The target, a Gat family PTS system IIA component from Brevibacillus: MSFLEMVQTDHLFIFPDETRQDVILETMAKSLWRKGFVHESYVNAVKDREQHYPTGLELADVHVAIPHTDACHVKQQTIALGLVKQGTKFQCMADASRIISVKLIIMLAIEKSEAHLEMLEEIMTFIQDAPRLEALSQASTPVELLSVIQPVNSYNH

The starting antibody Fv: VH: EVQLVQSGAEVKKPGASVKVSCKASGYTRTNLTMHWVRQAPGQGLEWIGGILPMLNIGYYRRKFQGRVTMTADTSTSTVYMELSSLRSEDTAVYYCARPLDLFGIILDGFDYWGQGTLVTVSS VL: DVQVTQSPSSLSASVGDRVTITCRSSQSLLYSDGDTDLSWYLHKPGKAPQLLIYDVSNRASGVPDRFSGSGSGTDFTLTISSLQPEDFATYYCLQNVGPYATFGQGTKVEIK

Backbone model:
């Protein structure tokens, strides 16, 4: 299942106000748990892994994080996308001493299977599209986020 | 079969720079990360750093910060490591290596290695 | 930075011997999710290193079952149950905590 197919309206989150990283991660992870995609243990595991293996990516304009944890916490592969309008603090993956303001959070619930490589490549290609990330950062509703994510007939993978 | 093929041996003078290449072939996967490891004569293995090729973001061990730059050309599946201000202590065999797990971000170990590139730094 | 120390630095053994190599981290490698990022490598002169064990105890593809890994927290062990002629090499552990990886100093296994 491709990245774009996994992104549904109820997997999209907008945090309009200043919100701490731990609150954002917990909110998104608990939603995946309640929907049956992850075990309850995922909620604490994803927060703990972020502290030990930061996932913040410093990009050209809009910075991204890709929080995830081990497959043992996952029931069914999926992703969630969160837009933090004011940004939230993440450590950089490349240098944990660097703190960046992340606006886009792509939370990964990933099974250990060969299929997830294609999804990760699609995610990496997606986050390289700076104009699209900027358009995402301007969204005010999950429907608006979805309209930016699902371009008509432009994705051929 | 995945193969990592590195550029050939180099002889350099102190103060110069060297750029070693590592080309992946055999599968369309994927170099979510690529790492560099070296071994100086009579020494153990030393991790230098890694790169996210699709984003061209390098991260380096502190002792190499400022002297090493890693870059990628995803169109040719090639990663480069450039080490500047070379010293005699930089004489080593340099390896590129790929993590075992599909999430190279987690670093589940290196299951594929290049053949190694000998860099000799001498006056 | 996490330091990783191997012992012994070298050992002499005969074919058929049981060999045990230890790796000690300066800080715990155990996370709340139960995963530990410690791996073991075999390295022979003139060849690239070869992955033996990942995530403490998982054998990489094609690695004989005489190789096993164990441990938790700060203390980890590679065991070769019955040493073979092709096992005379230098062995390294590798840890990954945070954004950096660190090799142990190596353990040379020599023929007695």
């Amino acid at each position: 299942m491709s990245f774009l197919e996994m992104v549904q309206t109820d997997h999209l989150f907008i945090f309009p106000d200043e919100t701490r990283q731990d609150v954002i991660l917990e909110t998104m992870a608990k939603s995946l748990w309640r929907k049956g995609f992850v075990h309850e243990s995922y909620v604490n595991a994803v927060k703990d892994r972020e502290q030990h293996y930061p996932t913040g990516l410093e990009l050209a304009d809009v910075h991204v994080a890709i929080p995830h944890t081990d497959a043992c916490h996952v029931k069914q592969q999926t992703i969630a996308l969160g837009l933090v309008k004011q940004g939230t603090k993440f450590q950089c993956m490349a240098d944990a001493s660097r703190i960046i303001s992340v606006k886009l959070i792509i939370m990964l619930a990933i099974e250990k299977s060969e299929a997830h490589l294609e999804m990760l490549e699609e995610i990496m290609t997606f986050i390289q599209d700076a104009p699209r990330l900027e358009a995402l950062s301007q969204a005010s509703t999950p429907v608006e986020l979805l309209s930016v994510i699902q371009p008509v007939n432009s994705y051929n993978h | 079969e995945v193969q990592l093929v590195q550029s050939g041996a180099e002889v350099k003078k102190p103060g110069a720079s060297v750029k070693v290449s590592c080309k992946a072939s055999g599968y369309t996967r994927t170099n979510l990360t690529m790492h560099w490891v070296r071994q100086a004569p009579g020494q153990g293995l030393e991790w230098i750093g890694g790169i996210l090729p699709m984003l061209n973001i390098g991260y380096y061990r502190r002792k190499f910060q400022g002297r090493v730059t890693m870059t990628a050309d995803t169109s040719t599946s090639t990663v480069y490591m450039e080490l500047s201000s070379l010293r005699s202590e930089d004489t080593a065999v340099y390896y590129c290596a790929r993590p075992l797990d599909l999430f190279g971000i987690i670093l589940d170990g290196f299951d594929y290695w290049g053949q190694g590139t000998l860099v000799t730094v001498s006056s | 930075d996490v330091q990783v120390t191997q012992s012994p630095s070298s050992l002499s053994a005969s074919v058929g011997d049981r060999v045990t190599i230890t790796c000690r981290s300066s800080q715990s490698l155990l996370y709340s999710d139960g995963d530990t990022d410690l791996s073991w490598y075999l390295h022979k002169p003139g060849k690239a290193p070869q992955l033996l064990i990942y995530d403490v105890s998982n054998r990489a593809s094609g690695v004989p079952d005489r190789f096993s890994g164990s441990g938790s927290g700060t203390d980890f062990t590679l065991t070769i149950s019955s040493l073979q002629p092709e096992d005379f090499a230098t062995y390294y552990c590798l840890q990954n905590v945070g954004p950096y990886a660190t090799f142990g100093q190596g353990t040379k296994v020599e023929i007695k």

The site combines a helix bearing L117, L120, E121 and M124, strand residues I66 and I110, and loops bearing Y53, H68 and M93. Binder residues carry VH or VL, unmarked ones are the target's, and numbering runs sequentially along each chain. All structures and binding effects here are computed predictions, not laboratory measurements. Each mutant is built on, and compared with, the incumbent, the best design so far.

VH F103, in CDR-H3, rests against I110 and L120. How does VH F103Y change binding? It erodes predicted binding. Tyrosine keeps I110 but trades L120 for H68, perhaps because its hydroxyl is poorly suited to a greasy patch.

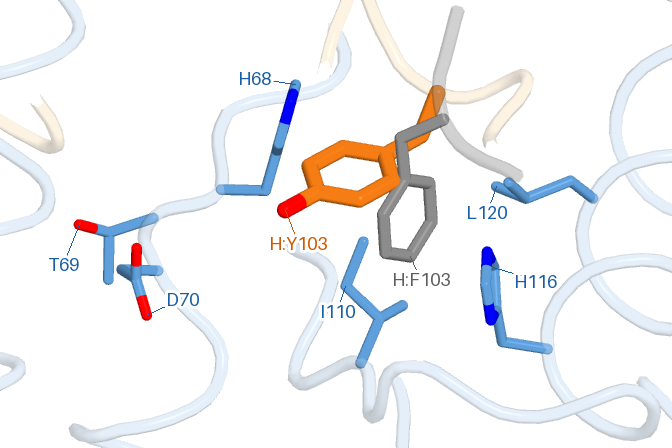
VH F103Y near H68, I110 and L120, with the old side chain gray, the new one orange and target residues blue. Each close-up shows one of several predicted models, with close polar atoms joined by dashes; the description keeps to bonds found in a majority of the models.

VH L32 grazes L117, while VL D35 sits near the like-charged D70. Is VH L32W with VL D35H a help, a hindrance or neither? A large predicted hindrance. No reliable pose emerges. Removing a repulsion sounds useful and tryptophan may be too bulky, but the two effects cannot be separated.

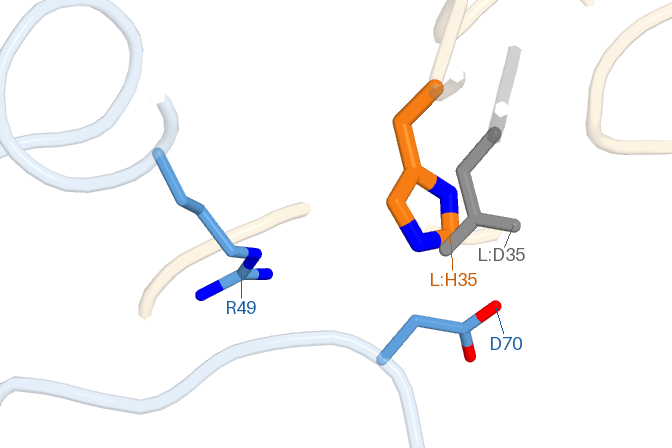
VL D35H beside R49 and D70.

VL D37, in CDR-L1, only brushes R49 and Y53. If we need a binder at least as good as the incumbent, does VL D37V clear that bar? Yes, it is predicted to roughly match it, though the incumbent stays. Valine makes no lasting contact. Elsewhere VH F103 gains I66 and VH R29 loses its salt bridge to E121, changes that may cancel.

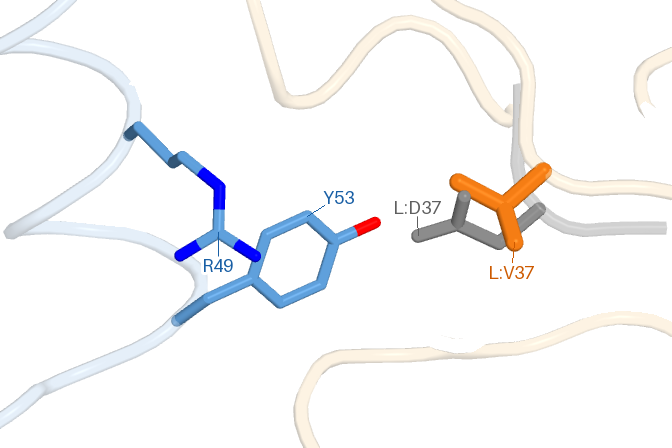
VL D37V beside R49 and Y53.

VH L55, in CDR-H2, nestles among L57, M124, I127 and Q128, while VL Y100 has no steady partner. What's the likely effect of VH L55I with VL Y100R? A heavy loss in predicted binding. The complex cannot be placed with confidence, so contacts cannot tell us whether the altered branching or the new charge is responsible.

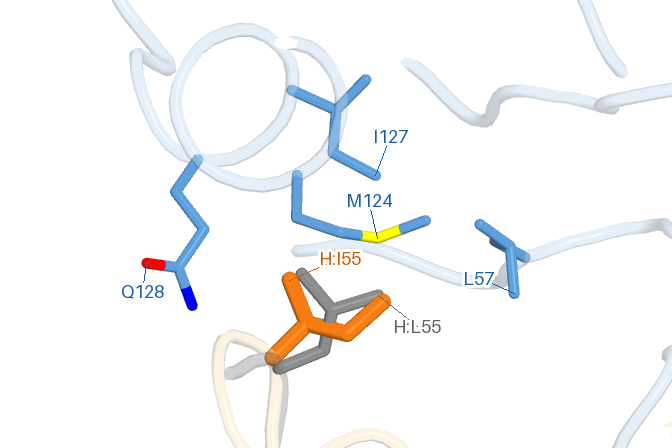
VH L55I among L57, M124, I127 and Q128.

VL V97, in CDR-L3, just reaches Y53. Does binding rise after VL V97E? Yes, predicted binding rises, and this mutant becomes the incumbent. Glutamate lies against Y53, probably helped by its greater length. VL P99 also meets that ring, and VH F103 gains M124.

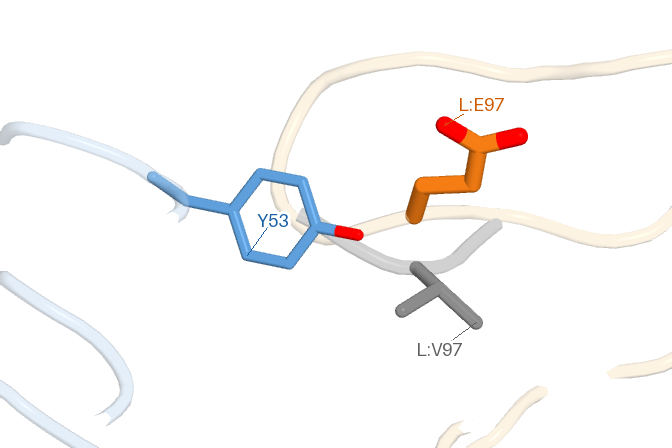
VL V97E beside Y53, with the old binder laid onto the new pose.

VH G58 skims A94, and VL Y100 now hydrogen-bonds to the backbone of M93. What do VH G58E and VL Y100E together do to binding? They are predicted to erode it sharply. There is no trustworthy pose. Glutamate may not fit where glycine sits, or may be too short to replace tyrosine's hydrogen bond.

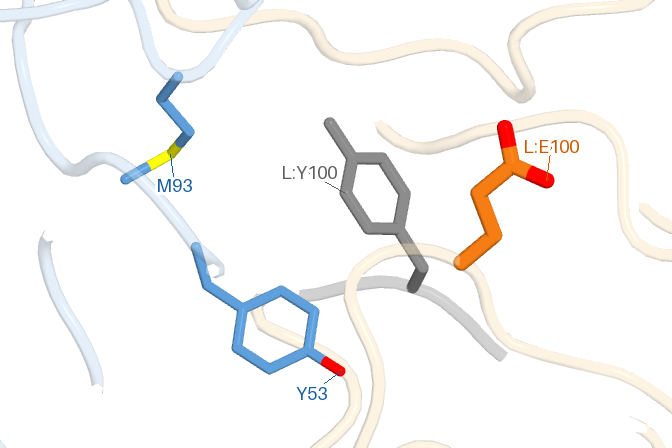
VL Y100E near Y53 and M93, with the mutant laid onto the earlier design's pose.

VH L55 currently touches M124 and I127, while VH P99, in CDR-H3, has no stable contact. What is your verdict on VH L55I with VH P99F? A predicted help, and both swaps are kept. Isoleucine meets L57, L59, I127 and Q128, phenylalanine finds no steady partner, and VH Y59 gains M93, although VH D101 loses a hydrogen bond to H116. Neither swap earns sole credit, but isoleucine's acceptance here casts suspicion on VL Y100R in the earlier pairing.

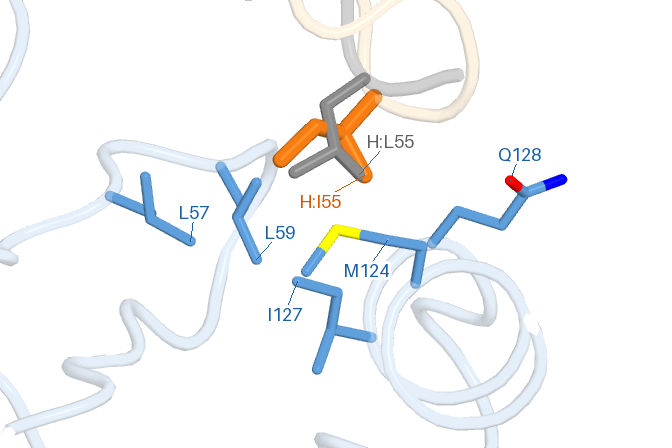
VH L55I among L57, L59, M124, I127 and Q128.

VH R29, in CDR-H1, leans on L117. Does VH R29M at least match the incumbent? No, it is predicted to fall far short. Methionine holds no contact, VH L32 loses E121, and VH Y59 loses M93. Arginine's charge may help position this loop near the acidic E121.

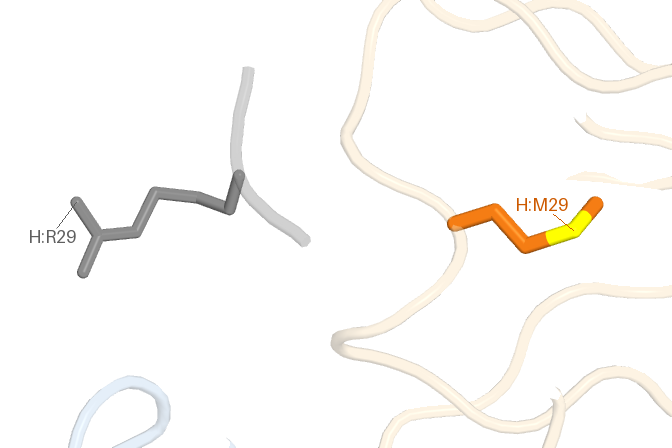
VH R29M, with the old binder laid onto the new pose and no target residue close enough to draw.

VH L102 lies against L120 and M124, and VL G98 lightly touches R49 and Y53. What should we expect from VH L102P with VL G98T? A gain in predicted binding, so both join the incumbent. Proline sits against M93, while threonine still only grazes R49 and Y53. VH L52 gains M124, VH Y59 gains A94, and VH F99 replaces VH R29 on L117. Meanwhile VL D55 loses a salt bridge to K112 and VL P99 leaves Y53. Proline may stiffen CDR-H3 in a useful shape, though this pair cannot establish that.

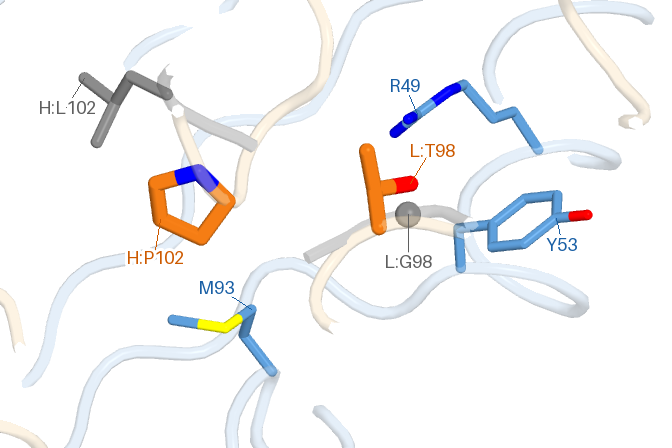
VH L102P and VL G98T near R49, Y53 and M93, with the old binder laid onto the new pose.

VH T30 brushes E121, and VH L32 now fits against L117, L120 and E121. Does binding rise after VH T30S with VH L32Y? No, predicted binding falls steeply. Serine keeps the faint contact, but tyrosine loses hold of the helix. Despite some gains nearby, VH F99 loses L117, and VH Y59 and VH P102 lose M93. The larger ring is the likelier culprit, though it is not tested alone.

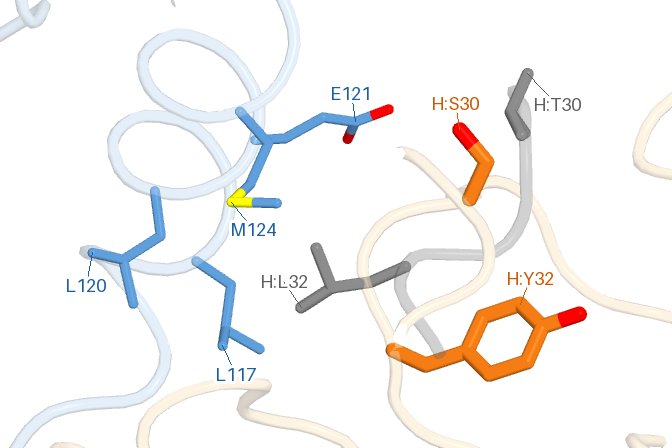
VH L32Y and VH T30S near L117, L120, E121 and M124.

VL P99 presses against M93. How does VL P99H alter binding? It greatly weakens modelled binding. Histidine keeps M93 and even hydrogen-bonds to its backbone, and other contacts form, but VH Y59 and VH P102 lose M93 and VH F99 loses L117. The new bond apparently cannot repay the disturbed packing.

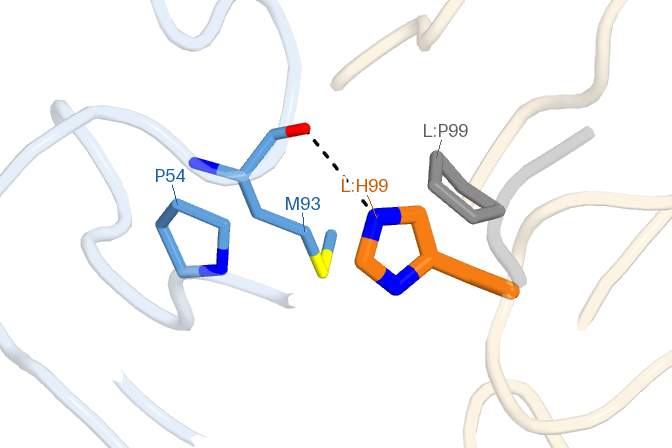
VL P99H beside P54 and M93.

VH Y59 covers M93 and A94. VH F103 touches L57, I66 and M124, and its backbone hydrogen-bonds to R49 and H68. Does VH Y59F with VH F103M help, hinder or do neither? It hinders badly in the prediction. VH F59 retains only A94. Methionine preserves the backbone bonds but settles among I66, H68, L108 and L120, while VH L52, VH F99 and VH P102 lose contacts. Either the missing hydroxyl or the missing ring could be responsible.

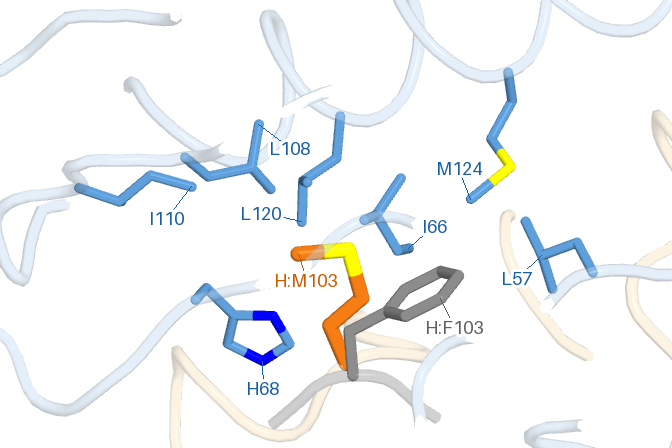
VH F103M among L57, I66, H68, L108, L120 and M124.

VH I105, in CDR-H3, tucks against H68, I110 and L120 and shares a backbone hydrogen bond with S113. Is VH I105T at least the incumbent's equal? No, its predicted binding falls short. Threonine keeps only I110, and VH L107 slips off S113. A smaller, polar side chain probably underfills this largely hydrophobic space.

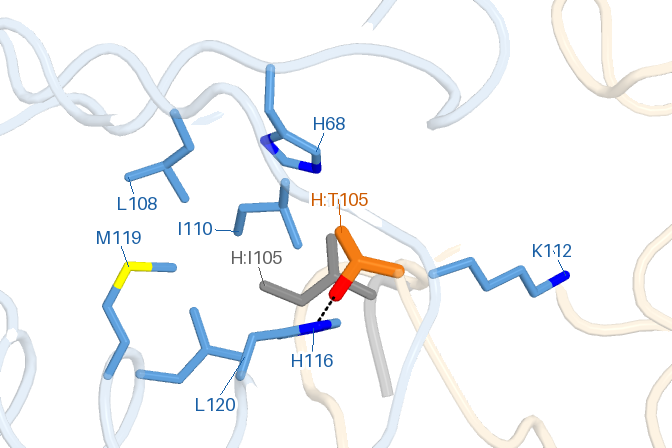
VH I105T near H68, I110 and L120.

With VH L32 on L117, L120 and E121, and VH I105 in that same space, what's the likely effect of VH L32H with VH I105Y? A large loss in computed binding. Histidine makes no steady contact. Tyrosine keeps I110 but shifts to D70, A71 and H116, hydrogen-bonding to the backbone of T69. Both positions leave L120, so either swap may spoil the fit against the helix.

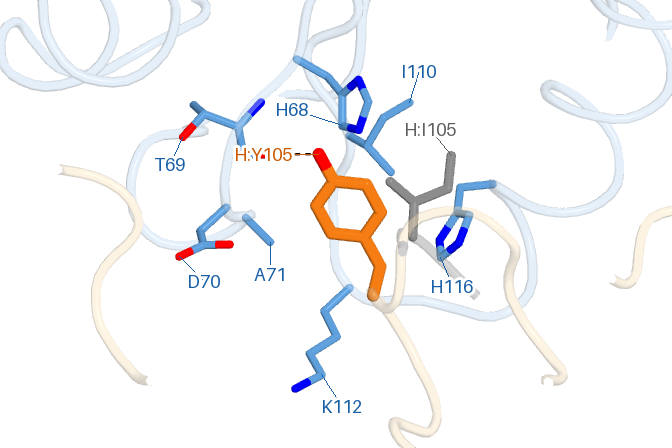
VH I105Y near T69, D70, A71, I110 and H116.

VH P102 rests on M93. Does binding rise after VH P102S? No, it is predicted to fall a long way. Serine merely grazes L120, VH L32 and VH F99 lose L117, and VH I55 loses L59, although VH M54 and VH L100 add contacts. This lone swap suggests that proline matters, through its rigidity, its nonpolar ring or both.

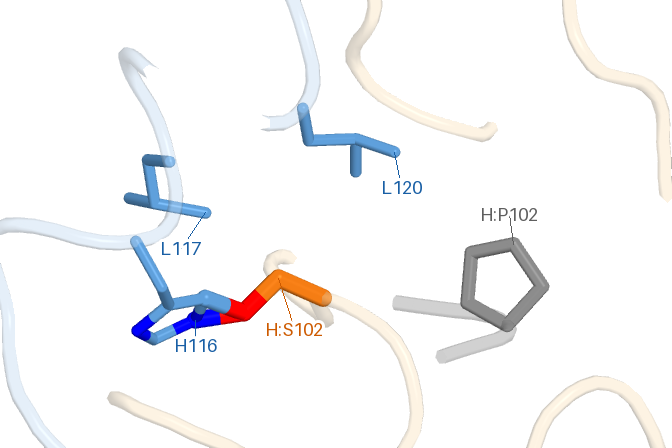
VH P102S near H116, L117 and L120, with the old binder laid onto the new pose.

The best design overall carries VH L55I, VH P99F, VH L102P, VL V97E and VL G98T. It is predicted to bind far better than the start, with a confidently modelled interface.

Its sequence: VH: EVQLVQSGAEVKKPGASVKVSCKASGYTRTNLTMHWVRQAPGQGLEWIGGILPMINIGYYRRKFQGRVTMTADTSTSTVYMELSSLRSEDTAVYYCARFLDPFGIILDGFDYWGQGTLVTVSS VL: DVQVTQSPSSLSASVGDRVTITCRSSQSLLYSDGDTDLSWYLHKPGKAPQLLIYDVSNRASGVPDRFSGSGSGTDFTLTISSLQPEDFATYYCLQNETPYATFGQGTKVEIK

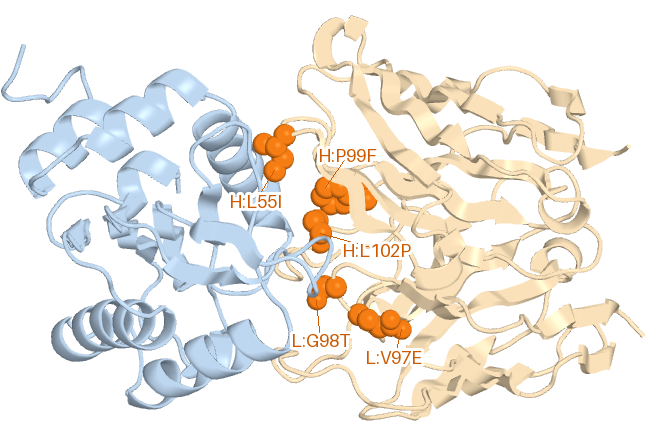
The final complex, target pale blue and binder pale orange, with side chains that differ from the start as orange spheres.

So what does this target want? The predictions favor closely fitted nonpolar side chains along its helix: VH L32 and VH F99 at L117, VH I106 at L120, and VH L52, VH M54 and VH I55 around M124. In CDR-H3 they favor proline at VH 102, phenylalanine at VH 103 and isoleucine at VH 105, the last two also anchored by backbone hydrogen bonds. VH Y59, VH P102 and VL P99 gather around M93. Charge has its place too, with VH R29 opposite E121 and glutamate preferred to valine at VL 97.

They disfavor tyrosine at VH 103, small polar residues at VH 102 or VH 105, methionine at VH 29 and histidine at VL 99. Rings at VH 32 and charges at VL 100 also look risky, although that evidence comes only from paired swaps.